Engineer: What is the target, and where does the binder sit?

Analyst: It is a helix-turn-helix domain-containing protein from Erysipelotrichales. The binder, a nanobody, sits against its helices and neighboring loops. All structures and binding effects here are computed, not measured.

Engineer: The target sequence is: MSKTNKIKSLLALKGVKSVDYTYALGLSRPQALNTKYSRDAFSGDDLIRLAELTGTRLAFIDPRTREPLVLFEADDVKPKDTDD

The starting nanobody, numbered sequentially rather than by an antibody scheme, is: EVQLVESGGGVVQPGGSLRLSCVASRILSKHSIMAWYRQTPGNQRDWLATIFPGSGPAYADSVKGRFTVSRDNAKNTVYLQMNSLRPEDTALYYCRDTPRGYWGQGTLVTVSS

The predicted pose of the binder on its target:
């Protein structure tokens, strides 16, 4: 199962349309997200934005205990217009 | 730089209502995703609600049915209507421009008898 399929599944589960993921990534056109989908090309920042968008948290989980070891938060992605 | 200014906080009794406002200093894109968070001292900000351009609004389970997010694009403003307030809703409330990553300064809500 690709990252794209997992991302689309999370969006569907949380009732969030892909067009809003386009906007969350700072992309102006849906085609830019479709390109990322087709290439299965998502950065860590893209996944952190996805987590914020869906009301979830990006984490590394201990597979034995199932406890989160490291959680990412929205502020781990730097603001886009820092040079205003 | 987009500045976000929250207002409408105050002191209310349990069961009361407040409407918070978040005004942006620049016209936000109609494609902007806006969210409300709250924070108590020593804790991380908790996500509460998001208003999307394309999707219906989303809510955290703790506020679903009591809080409503809405948007007035003509006034460049996002609202959080808070009903049936409880003491555990006491917090500093922030709005956020997701994805640009901007936060407001916060508005304090105190719910106490």
């Amino acid at each position: 199962m690709s990252k794209t399929n997992k991302i689309k599944s999370l969006l569907a589960l949380k009732g969030v349309k892909s067009v809003d993921y386009t906007y969350a990534l700072g992309l102006s056109r849906p085609q830019a997200l479709n390109t990322k989908y087709s290439r299965d090309a998502f950065s860590g920042d893209d996944l952190i934005r996805l987590a914020e968008l869906t009301g979830t948290r990006l984490a590394f989980i201990d597979p034995r205990t199932r406890e989160p070891l490291v959680l990412f938060e929205a502020d781990d992605v730097k603001p886009k217009d820092t040079d205003d | 730089e987009v500045q976000l200014v929250e207002s409408g906080g105050g002191v209310v009794q349990p069961g009361g209502s407040l409407r918070l406002s978040c005004v942006a200093s620049r016209i936000l894109s109609k494609h902007s995703i806006m969210a409300w968070y709250r924070q108590t001292p020593g804790n991380q900000r908790d996500w509460l609600a998001t208003i999307f351009p394309g999707s219906g609004p989303a809510y955290a389970d703790s506020v679903k049915g009591r809080f409503t997010v809405s948007r007035d694009n003509a006034k460049n403003t996002v609202y959080l209507q808070m009903n049936s307030l409880r003491p555990e809703d006491t917090a500093l409330y922030y709005c956020r421009d997701t994805p640009r990553g901007y936060w407001g300064q916060g508005t304090l809500v105190t719910v106490s008898s």

The first round is P99I/G101E in the binder's CDR3. P99 touches target Y23, A24 and R49, while G101 grazes target R49 and P79. Does the variant outperform the start?

Analyst: No, it is predicted to underperform badly. No reliable pose emerges, so contacts cannot explain why. The start remains the baseline, our best design so far.

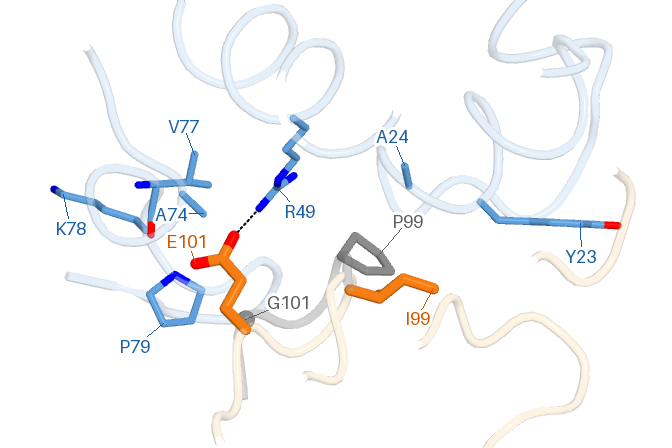
P99I/G101E near target Y23, A24 and R49, with old side chains gray, new ones orange and target residues blue. Throughout, dashed lines are the polar contacts of just the one model drawn; some don't hold up in repeat predictions, and the text doesn't count them.

Engineer: Is P53S/P99I likely to make the binder stickier? P53, in CDR2, rests against target Y23, as does P99.

Analyst: Yes, likely stickier, and it becomes the baseline. Both new residues pack on Y23, and S53's backbone hydrogen-bonds to target D20. Removing proline may free the loop to make that bond, though neither replacement is isolated.

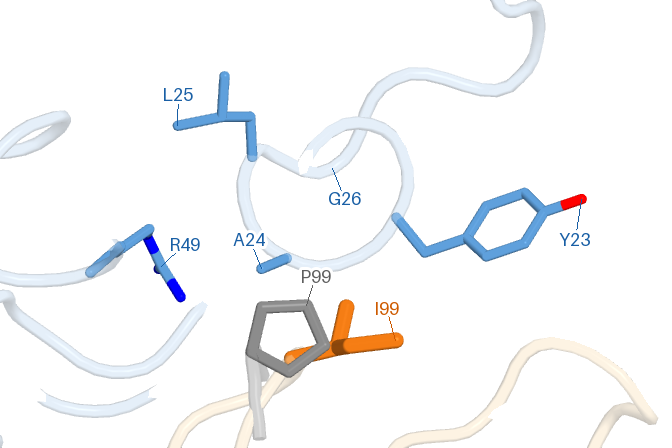
P99I beside target Y23, A24 and R49.

Engineer: I'm worried S55D/R96N/R100E might wreck binding. Binder S55 hydrogen-bonds to target K17 and D20, R96 forms salt bridges with target E52 and D75, and R100 bonds to target K80, backbone to backbone. Should I be?

Analyst: Yes, binding is predicted to worsen sharply, with no dependable pose. Removing two positive charges and adding two negative ones probably suits this largely acidic surface poorly.

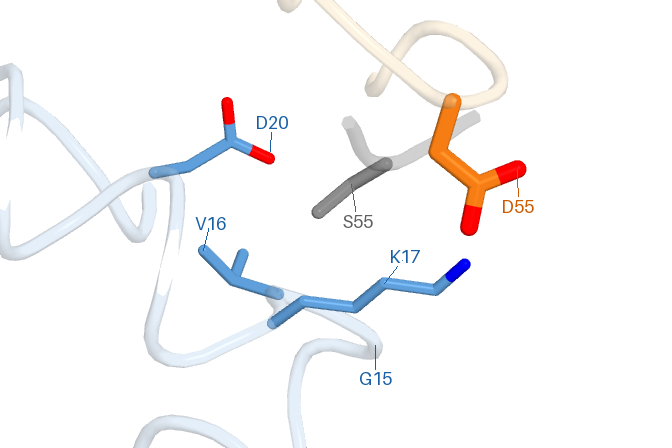
S55D laid onto the baseline pose, near target K17 and D20.

Engineer: Binder G54 hydrogen-bonds through its backbone to target K17 and D20. Does G54H make a better or worse binder?

Analyst: A better one, by prediction, and we keep it. Histidine retains the D20 bond and packs against target V19 and D20. Its ring apparently covers helix surface that glycine cannot, outweighing contacts lost at binder H31 and S53.

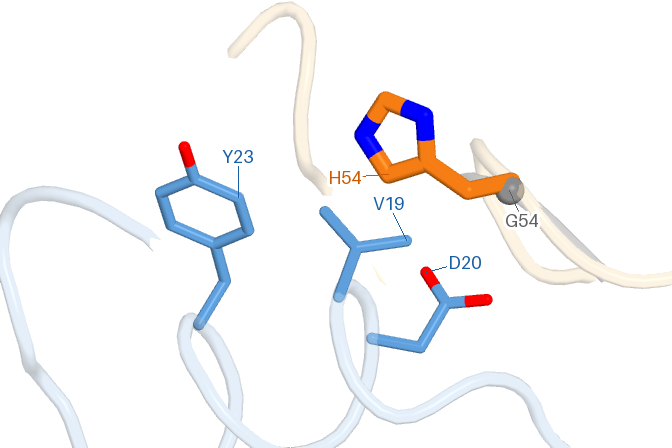
G54H with target V19, D20 and Y23.

Engineer: Does S53K/S55N lose affinity? Binder S53 now only brushes target D20, while S55 bonds to target K17 and D20.

Analyst: Yes, much predicted affinity is lost. K53 hardly reaches D20. N55 bonds to target G15's backbone and leans on K17, but serine's hydrogen bonds are gone, which may be the main cost.

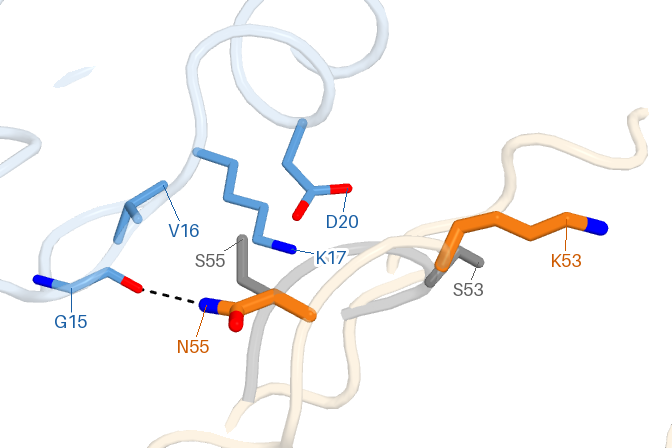
S53K/S55N near target G15, K17 and D20.

Engineer: Should H31G/I99P be avoided? H31, in CDR1, and I99 both lie against target Y23.

Analyst: Yes, predicted binding drops. Proline recovers its original contacts, but glycine scarcely touches Y23, and binder H54 loses its packing on target D20. Losing histidine's cover over the tyrosine may contribute.

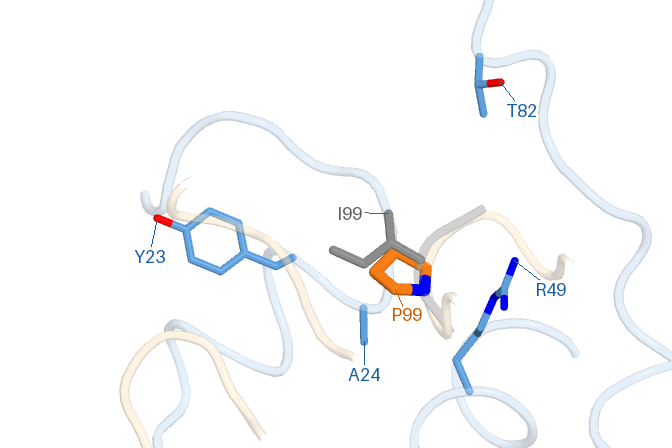
I99P near target Y23, A24 and R49.

Engineer: Does S29L/S53G outperform the baseline? Binder S29 has no lasting target contact, and S53 skims target D20.

Analyst: No, it is predicted to underperform. L29 finds no steady partner. G53 and H54 gain bonds to D20, but H31 stops packing on target Y23 and H54 on D20. A more flexible CDR2 may seat differently.

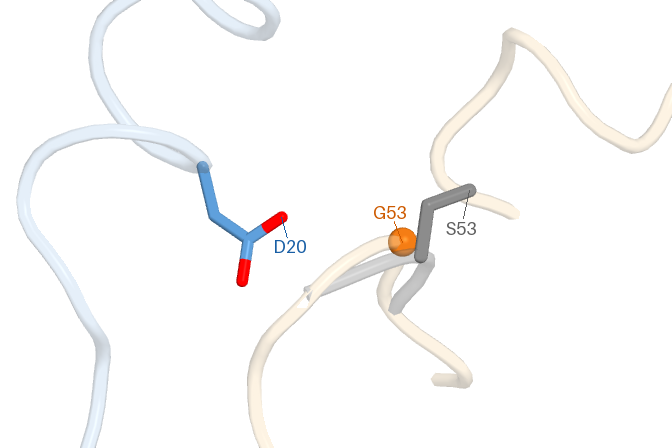
S53G beside target D20.

Engineer: Is H54S likely to be stickier? The binder's histidine sits against target V19 and D20.

Analyst: No, likely less sticky. Serine keeps the backbone bond to D20 but loses the packing. With glycine also doing worse, this position seems to reward a side chain large enough to cover the helix.

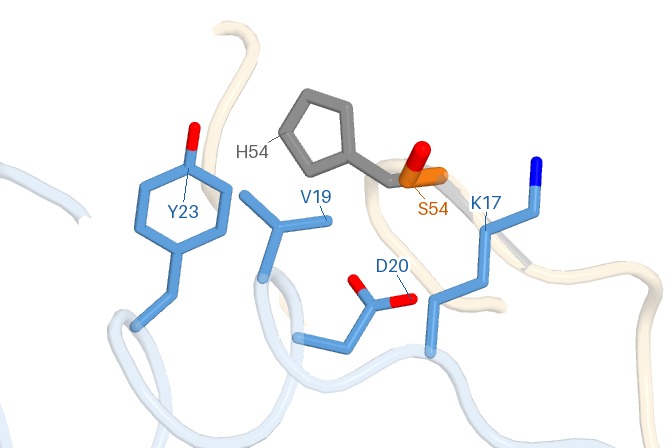
H54S with target V19, D20 and Y23.

Engineer: Should I worry about T98L/G101E/Y102K in CDR3? T98 touches target E52, G101 grazes target P79, and Y102 rests on it.

Analyst: No, it should enhance predicted binding, and all three carry forward. L98 packs on target E52 and L53, E101 forms a salt bridge with target R49, and both hydrogen-bond to target K80. K102 makes no steady contact. Added hydrophobic contact and charge pairing plausibly help. I99 and E101, unfavorable in the first round, now coexist, so context seems to matter.

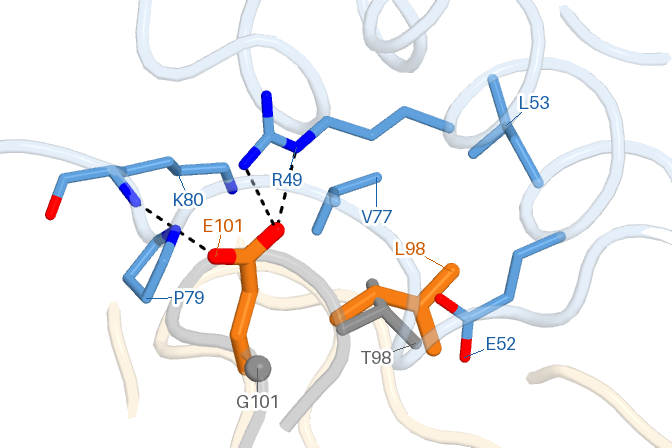
T98L/G101E with target R49, E52, L53 and K80.

Engineer: Is I33V/S53R/S55T better or worse? Binder I33 packs against target D20, A24 and L53, S53 brushes D20, and S55 bonds to D20 and target K17.

Analyst: A far worse binder in the prediction, without a credible pose. Valine may underfill the space or threonine crowd serine's site, but the causes cannot be separated.

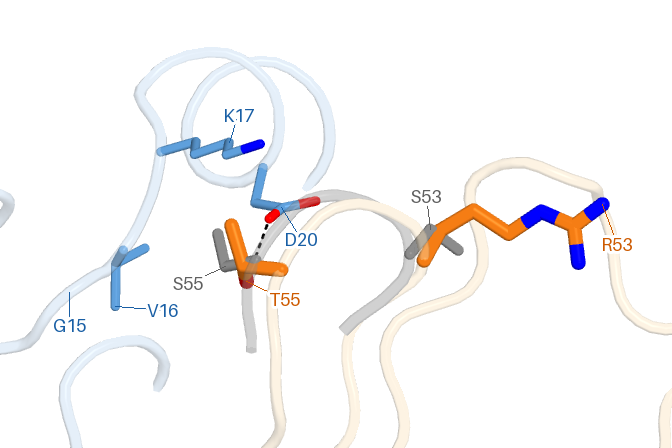
S53R/S55T near target K17 and D20.

Engineer: Does L98F lose affinity? The binder's leucine lies on target E52 and L53 and bonds to target K80.

Analyst: Yes, predicted affinity falls. Phenylalanine keeps the packing but loses the backbone bond, and binder Y37 no longer packs on E52. The ring may be too bulky.

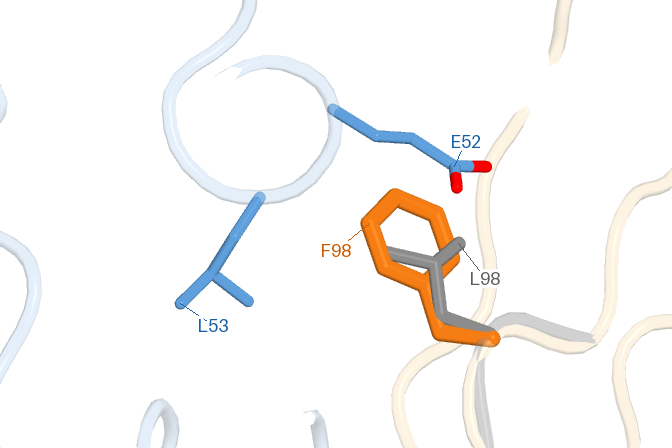
L98F against target E52 and L53.

Engineer: Should S53T/S55M be avoided? Binder S53 barely meets target D20, and S55 bonds to it and to target K17.

Analyst: Yes, computed binding drops steeply, and no pose is trustworthy. Methionine lacks serine's hydroxyl, a plausible cause, although S55 never changes alone in these rounds.

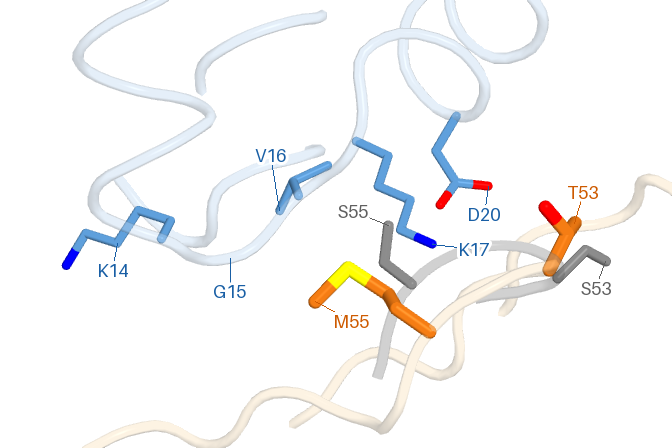
S53T/S55M laid onto the baseline pose, near target K17 and D20.

Engineer: Binder R96 holds a salt bridge with target E52. Does R96Y outperform the baseline?

Analyst: No, it is predicted to fall far short, with no convincing pose. This single replacement suggests that a positive charge facing E52 is important.

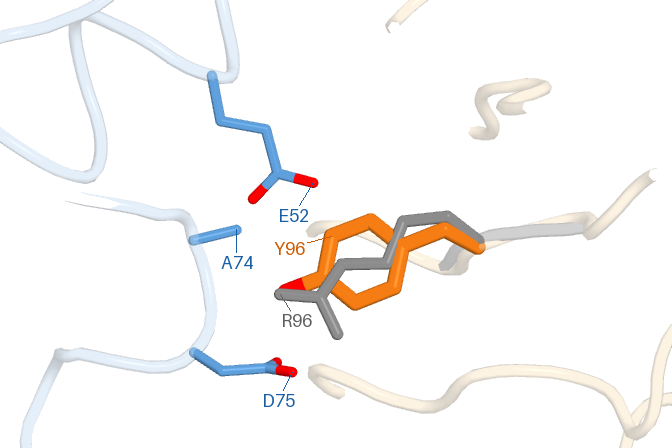
R96Y laid onto the baseline pose, near target E52 and D75.

Engineer: Is F52V/I99Y likely to be stickier? F52, in CDR2, covers target V16, D20 and L53, while I99 contacts target Y23 and K80.

Analyst: No, likely much less sticky. Y99 preserves isoleucine's contacts, but V52 reaches only D20, and binder L98 also leaves L53. Uncovering that hydrophobic patch is the likelier cause.

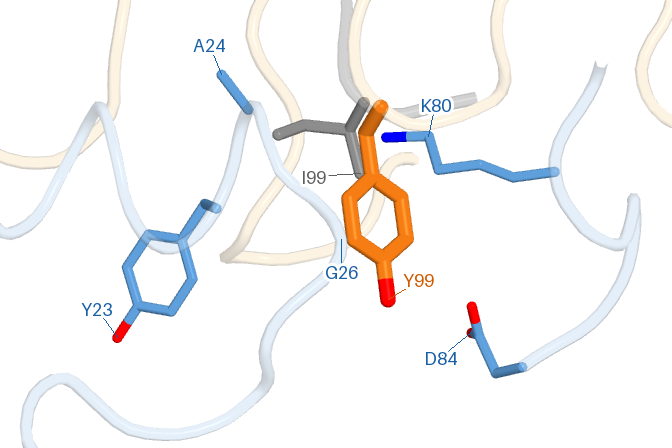
I99Y near target Y23 and K80.

Engineer: Might E101L wreck binding? The binder's glutamate pairs with target R49 and bonds to target K80's backbone.

Analyst: Yes, binding is predicted to worsen greatly. Leucine touches target V77 but makes neither polar interaction, and neighboring contacts with target E52 thin out. This spot appears to need the carboxylate.

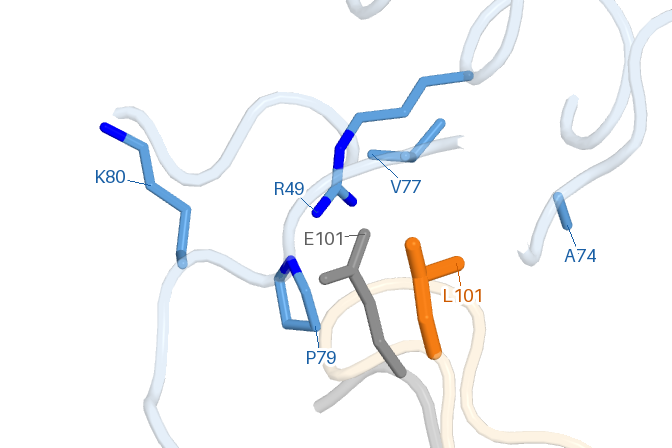
E101L with target R49, V77 and K80.

Engineer: Is R26K/R100I better or worse? R26, in CDR1, forms a salt bridge with target D84, and binder R100 now has no steady partner.

Analyst: Neither; predicted binding stays comparable, and the baseline stands. Neither new residue holds a contact, and E101's bond to target K80 lapses. The bridge to the target's terminal residue seems dispensable.

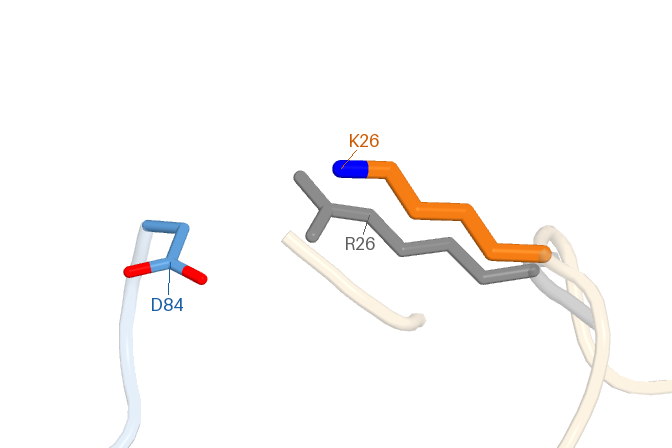
R26K near target D84.

Engineer: Does L98Q lose affinity? Binder L98 contacts target E52, L53 and K80.

Analyst: Yes, modelled affinity declines. Glutamine only grazes the target, and binder R96 loses its bridge to E52. Together with phenylalanine's result, this suggests that both leucine's nonpolar character and its shape matter.

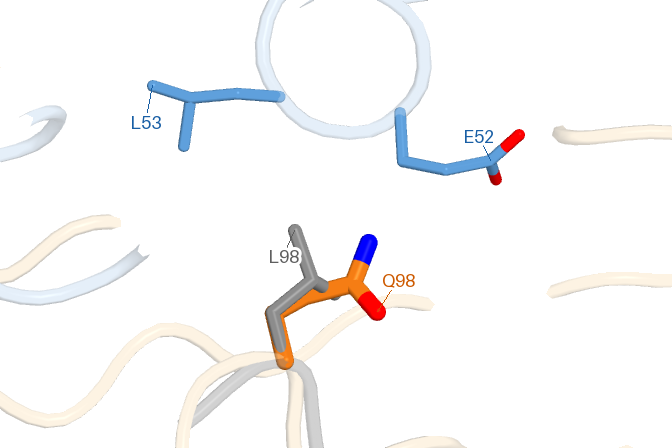
L98Q near target E52 and L53.

Engineer: Which design is best overall?

Analyst: The one carrying P53S/G54H/T98L/P99I/G101E/Y102K, predicted to bind far better than the start, with a confidently modelled interface: EVQLVESGGGVVQPGGSLRLSCVASRILSKHSIMAWYRQTPGNQRDWLATIFSHSGPAYADSVKGRFTVSRDNAKNTVYLQMNSLRPEDTALYYCRDLIREKWGQGTLVTVSS

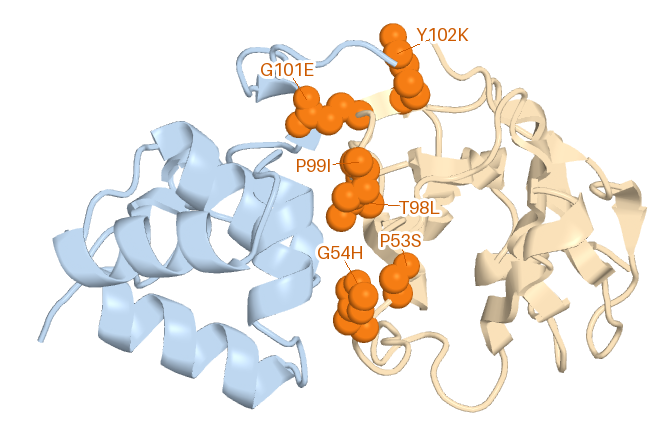
The final complex, with the target pale blue, the binder pale orange and side chains differing from the start as orange spheres.

Engineer: What does this target want from a binder?

Analyst: The predictions favor complementary charges in CDR3, with R96 facing target E52 and E101 facing target R49. They also favor leucine at binder position 98 against target L53, and histidine at 54 over target V19 and D20. Single replacements support all four.

Combined replacements suggest keeping the binder's small S55 hydroxyl at target K17 and D20, hydrophobic F52 and I33 around target L53, and H31 and I99 against target Y23. Binder positions 26 and 100 look tolerant. The predictions argue against neutralizing R96 or E101, shrinking 52 or 54, enlarging 55, or making 98 aromatic or polar.